# Varying a helical minibinder against a DUF2141 protein

A tryptophan sits in a loop of the target, a DUF2141 domain-containing protein from Gammaproteobacteria, at a site that also includes other aromatic side chains and several lysines.

Target sequence: MLVKAKEVTIEVLNIDVVRQGNIIVMIFAKEGFPKQHQQALMSQTQLVTDKTQLFTFNIKEKEFAIKVLHDENQDGKVTKNWTGIYPKEGLGFSNKQKVGFTGPPVYKKSKMSLHQAPSNISISIIYP

Starting minibinder, 80 residues: NDEGKTKEEEDLEEYNEFKYEIYMTKKALRLVQRMLKKMLKQKNGDKARIAEAIRFIAFLKRMLKYTKQEFAAFLLAIQQ

A model of the two together, with the target as the first chain:
Amino acid sequence: MLVKAKEVTIEVLNIDVVRQGNIIVMIFAKEGFPKQHQQALMSQTQLVTDKTQLFTFNIKEKEFAIKVLHDENQDGKVTKNWTGIYPKEGLGFSNKQKVGFTGPPVYKKSKMSLHQAPSNISISIIYP
Amino acid sequence: NDEGKTKEEEDLEEYNEFKYEIYMTKKALRLVQRMLKKMLKQKNGDKARIAEAIRFIAFLKRMLKYTKQEFAAFLLAIQQ
């Protein structure tokens, strides 16, 4: 089996530096996306330092989805805001998907083809 | 990967999801606005919670605007 990995740079935009903490970028196949972080194929964490930060992955999978989490309390989890009905943390997803009242993004809408993906993918964090 | 669904079925599901999302966002916005109103009338109101409510209301308004824009784009796309 010939597997050609591709270097993909994920540019995380709109980081709120004042909140501090970590930015976690996770690469998923269909299984576990988007809530089962332990099922991510790859994961990288950086301390927040700038409103834009770069994450580089060597991806082998033909299809994948991307989740970005601003992990303010450094526990790797998404928590709810004071209303209990919406996430507190900043989140970002491939293909500009977002959390809505119908639930988190689905893999089908978030997935990207490795062959067709650009070498640089930009994902903006959305803070509630 | 949902191979059991036609494009028309997928489009109808997405249409209904947009409609539901807009409805629920409007409902949430009105609820939080009522909560804010009550908090502002209390003598010992929690100023931090009031600020959070104001920010969340602003967020819900932005989300409503963006979701409506995405819905319009979706409707144009399925006509082609």

All structures and outcomes described here were computed, and none was measured in an experiment. Each step mutated the template, meaning the best design so far, and was compared with it.

## Step 1: Glu10→Leu/Tyr66→Glu

Glu10→Leu/Tyr66→Glu was predicted to improve binding greatly. In the binder's first helix, position 10 gave up a salt bridge to target Lys108. In its second, Tyr66 had lacked a steady partner, whereas Glu66 formed a salt bridge with target Lys98. Engaging that lysine may have helped, though neither mutation was tested alone. This variant became the template.

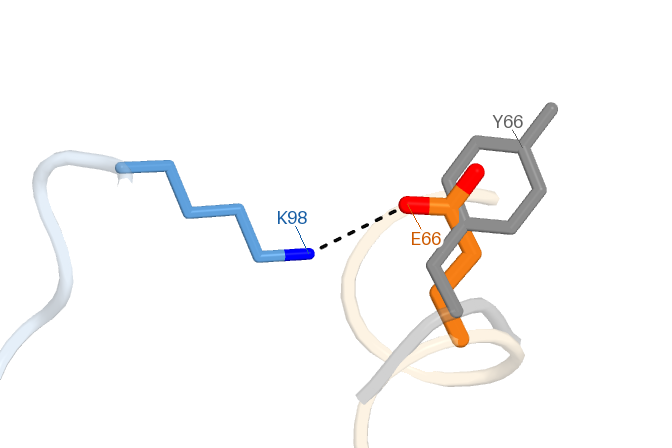
Tyr66→Glu beside target Lys98, with the old side chain gray, the new one orange and the target blue. These views use one predicted model apiece and draw its polar contacts as dashes; some don't hold up in repeat predictions, and the text doesn't count them.

## Step 2: Ala53→Thr/Leu60→Ile

Ala53→Thr/Leu60→Ile, in the second helix, was predicted to be advantageous. Position 53 still lay against target Trp82, and position 60 against target Phe101. The β-branched side chains may have fitted these rings more closely, but their contributions could not be separated. Both were carried forward.

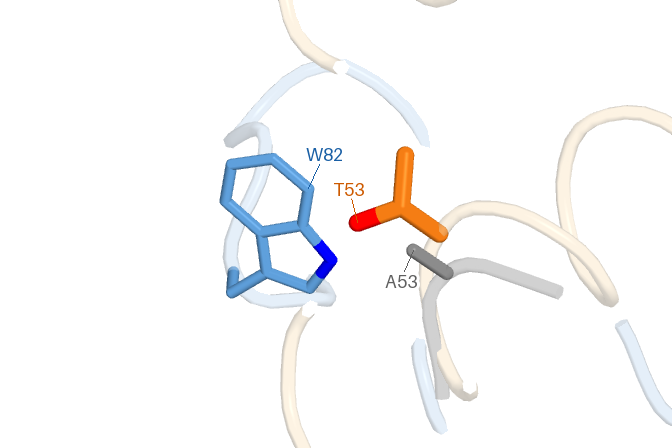
Ala53→Thr next to target Trp82.

## Step 3: Glu52→Trp

The single mutation Glu52→Trp was predicted to improve binding. Glutamate at this second-helix position had touched only Trp82 on the target, while tryptophan also reached Asn81 and Thr83. Its broad indole ring probably covered more of the loop. Trp52 joined the template.

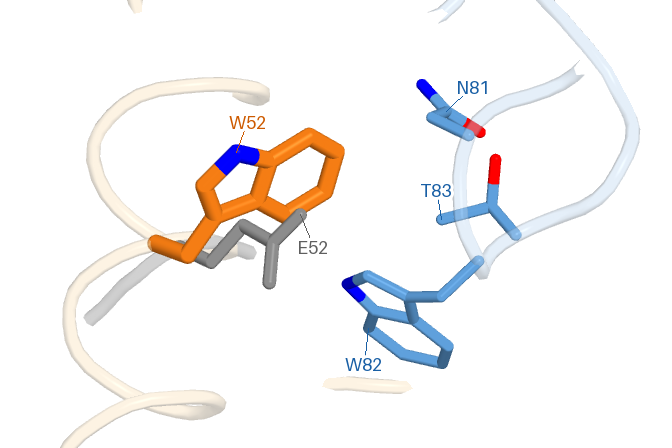
Glu52→Trp with target Asn81, Trp82 and Thr83.

## Step 4: Trp52→Glu/Met63→Glu

Trp52→Glu/Met63→Glu was predicted to impair binding. The glutamates formed salt bridges with target Lys88 and Lys98, respectively, but position 52 lost target Asn81 and Thr83, and position 63 lost target Phe101. Charge pairing apparently did not repay the lost packing, and the template stayed unchanged.

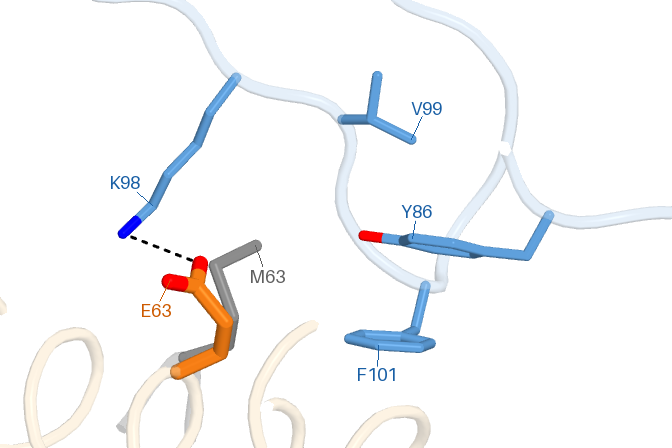
Met63→Glu among target Tyr86, Lys98, Val99 and Phe101.

## Step 5: Trp52→Ser/Met63→Gln

The prediction for Trp52→Ser/Met63→Gln was strongly damaging. Ser52 only grazed target Trp82, and Gln63 exchanged methionine's packing against target Lys98 and Phe101 for a hydrogen bond to the Val99 backbone. These polar replacements probably left nonpolar surface uncovered. Neither was kept.

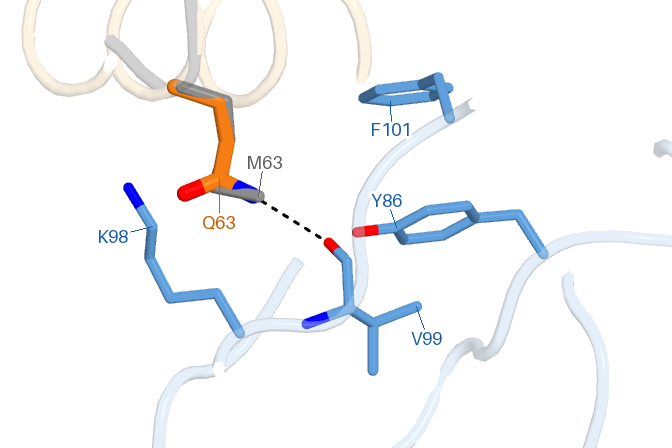
Met63→Gln with target Tyr86, Lys98, Val99 and Phe101.

## Step 6: Met39→Phe/Phe56→Ile

Met39→Phe/Phe56→Ile, one mutation in each helix, was predicted to impair binding severely. Met39 had rested on target Trp82, but Phe39 found no lasting contact. Phe56 had spanned target Thr83, Ile85, Tyr86 and Pro128, whereas Ile56 merely brushed Trp82. Both replacements were hydrophobic, suggesting that shape mattered too. The pair was dropped.

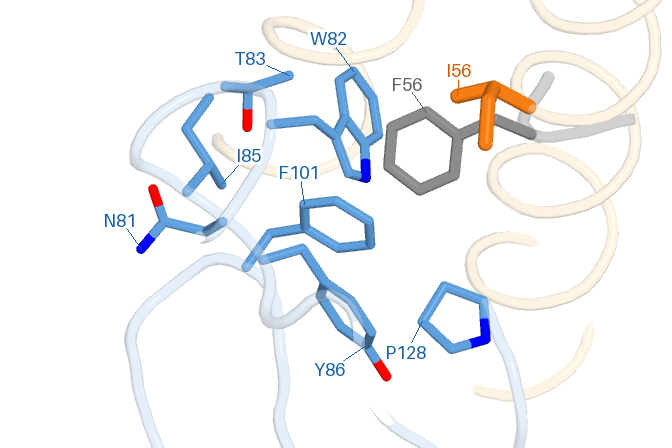
Phe56→Ile amid target residues including Trp82, Thr83, Ile85, Tyr86 and Pro128.

## Step 7: Ile60→Met

On its own, Ile60→Met was predicted to be highly damaging. Both side chains met target Phe101, so the contacts did not explain the result. Flexible methionine may have supported the ring less well than a compact, branched residue. The template retained Ile60.

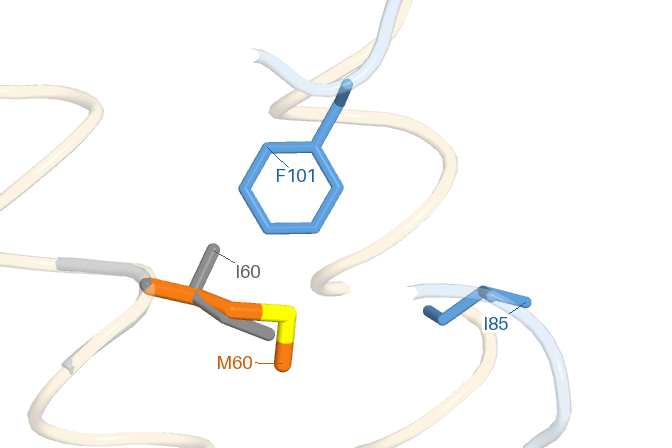
Ile60→Met near target Ile85 and Phe101.

## Step 8: Ala28→Phe/Met63→Glu

A large impairment of binding was predicted for Ala28→Phe/Met63→Glu. Position 28, in the first helix, kept target Phe101 and added Ile85, while Glu63 added a salt bridge to target Lys98. However, binder Met24 lost target Phe101, and binder Met35 and Phe56 lost target Thr83. The bulky ring may have displaced its neighbors, or the charge may have been ill suited beside Phe101. Both mutations were discarded.

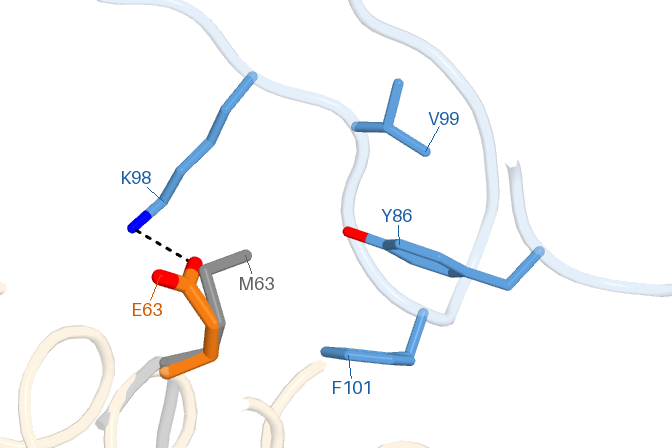
Met63→Glu beside target Tyr86, Lys98, Val99 and Phe101.

## Step 9: Arg49→Lys/Trp52→Glu

Arg49→Lys/Trp52→Glu, in the second helix, was predicted to be damaging. Lys49 preserved arginine's contact with target Trp82, but Glu52 no longer reached target Asn81 or Thr83. Undoing step 3 was the likelier cause, although the lysine could have contributed. The template stood.

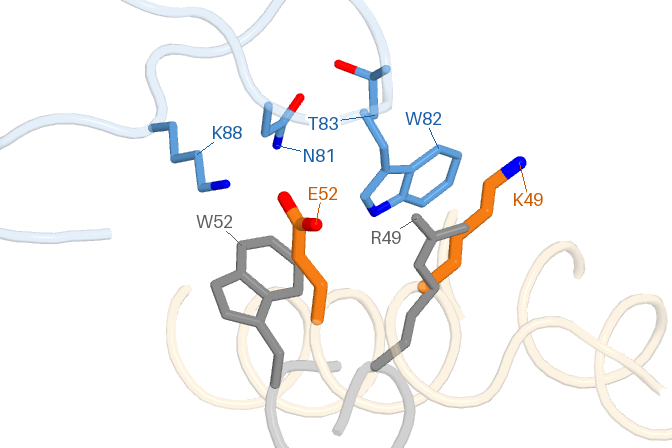
Arg49→Lys/Trp52→Glu with target Asn81, Trp82, Thr83 and Lys88.

## Step 10: Glu21→Tyr/Thr53→Met

Glu21→Tyr/Thr53→Met was predicted to impair binding greatly and was set aside. In the template, first-helix Glu21 had hydrogen-bonded to the target backbone at Phe101 and Thr102, while Thr53 adjoined target Trp82. The variant could not be placed reliably on the target, so its contacts were unknown. Losing the carboxylate was one plausible cause.

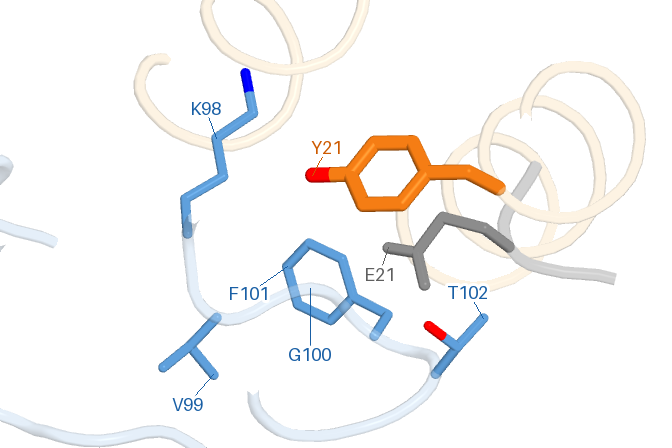
Glu21→Tyr with the target loop from Lys98 to Thr102.

## Step 11: Glu66→Ser

Glu66→Ser was predicted to be tolerated, with essentially no change. A hydrogen bond to target Lys98 replaced the salt bridge, suggesting that a neutral polar partner could suffice here. With no clear gain, the template kept Glu66.

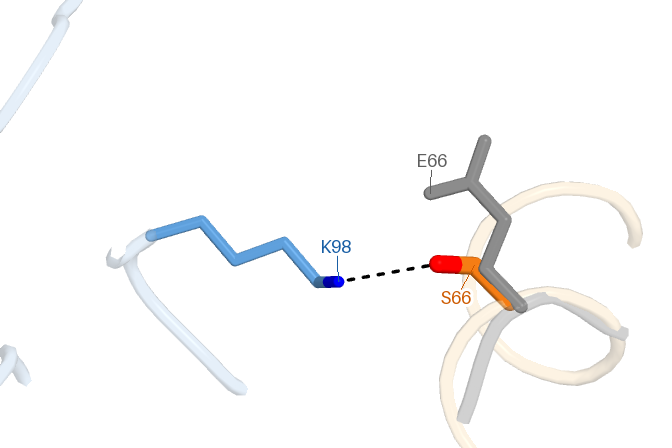
Glu66→Ser beside target Lys98.

## Step 12: Met35→Thr/Phe56→Leu

Binding was predicted to be impaired by Met35→Thr/Phe56→Leu. First-helix Met35 had lain across target Trp82 and Thr83, but threonine scarcely reached Trp82. Leu56 traded phenylalanine's broad contact for glancing ones with target Asn81 and Thr83. The smaller side chains probably left gaps, and neither was adopted.

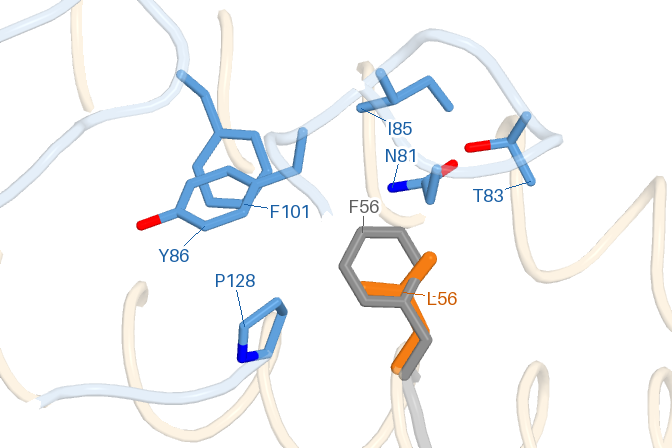
Phe56→Leu amid target residues including Asn81, Thr83, Ile85, Tyr86 and Pro128.

## Step 13: Glu14→Asp/Met24→Gly

Glu14→Asp/Met24→Gly, in the first helix, was predicted to be damaging. Glu14 had no steady partner in the template, and Asp14 only skimmed target Lys108. Gly24 lost most of methionine's contact with target Phe101 and Thr102 and may also have loosened the helix. The template was retained.

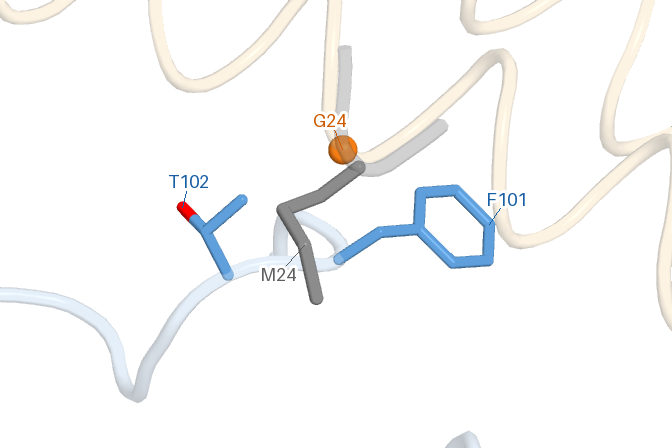
Met24→Gly next to target Phe101 and Thr102.

## Step 14: Phe56→Asn/Ile60→Met

Together, Phe56→Asn/Ile60→Met were predicted to be severely damaging and were not kept. No dependable model of the complex emerged. Met60 had already fared badly alone, so the cost of removing the ring that faced target Ile85 and Tyr86 remained uncertain.

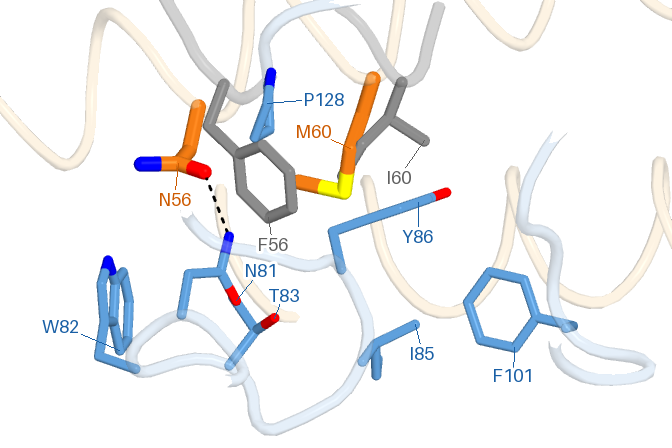
Phe56→Asn/Ile60→Met with target residues including Thr83, Ile85, Tyr86, Phe101 and Pro128.

## Step 15: Thr25→Val

Thr25→Val, in the first helix, was predicted to impair binding. Valine swapped a hydroxyl for a methyl group and still touched target Phe101, while binder Met63 gained target Tyr86. These contacts offered no explanation for the decline. Thr25 stayed.

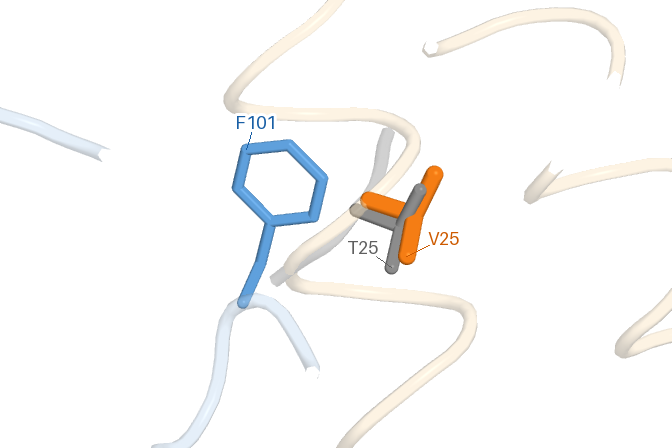
Thr25→Val against target Phe101.

## Step 16: Glu21→Ala/Met24→Leu

Glu21→Ala/Met24→Leu was predicted to be highly damaging. Alanine could not reproduce glutamate's hydrogen bonds to target Phe101 and Thr102, and Leu24 made only faint contact with that loop. The binder shifted, and its Thr25 left target Phe101. The original pair probably helped hold the first helix in position, and both remained in the template.

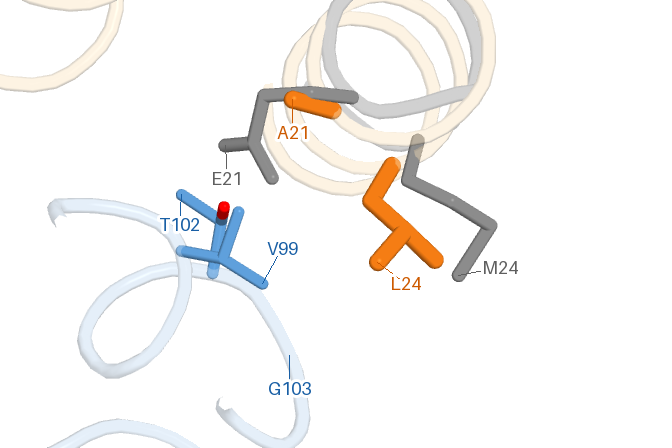
Glu21→Ala/Met24→Leu near target Val99, Thr102 and Gly103, with the old binder laid onto the new pose.

## The design carrying Glu10→Leu/Glu52→Trp/Ala53→Thr/Leu60→Ile/Tyr66→Glu

The template from step 3 was the best overall. It was predicted to bind far better than the start, with a confidently modelled interface.

Final sequence: NDEGKTKEELDLEEYNEFKYEIYMTKKALRLVQRMLKKMLKQKNGDKARIAWTIRFIAFIKRMLKETKQEFAAFLLAIQQ

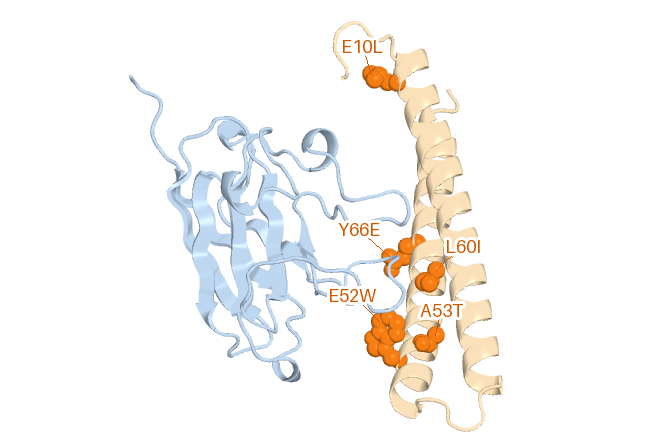
The final complex, with the target pale blue, the binder pale orange and side chains that differ from the start as orange spheres.

## What this target wants from a binder

The predictions favored close packing around target Trp82 and Phe101. Along the Trp82 loop, they preferred tryptophan at binder position 52 and, on evidence from paired mutations, phenylalanine at 56 with methionines at 35 and 39. Around Phe101, single mutations supported binder Ile60 and Thr25. Paired ones suggested a hydrogen-bonding glutamate at 21, methionines at 24 and 63, and a small residue at 28. Opposite target Lys98, either glutamate or serine served at 66.

The predictions argued against shrinking the binder's aromatic residues at 52 and 56, trading packing for salt bridges, or assuming that a similar side chain would be harmless beside target Phe101.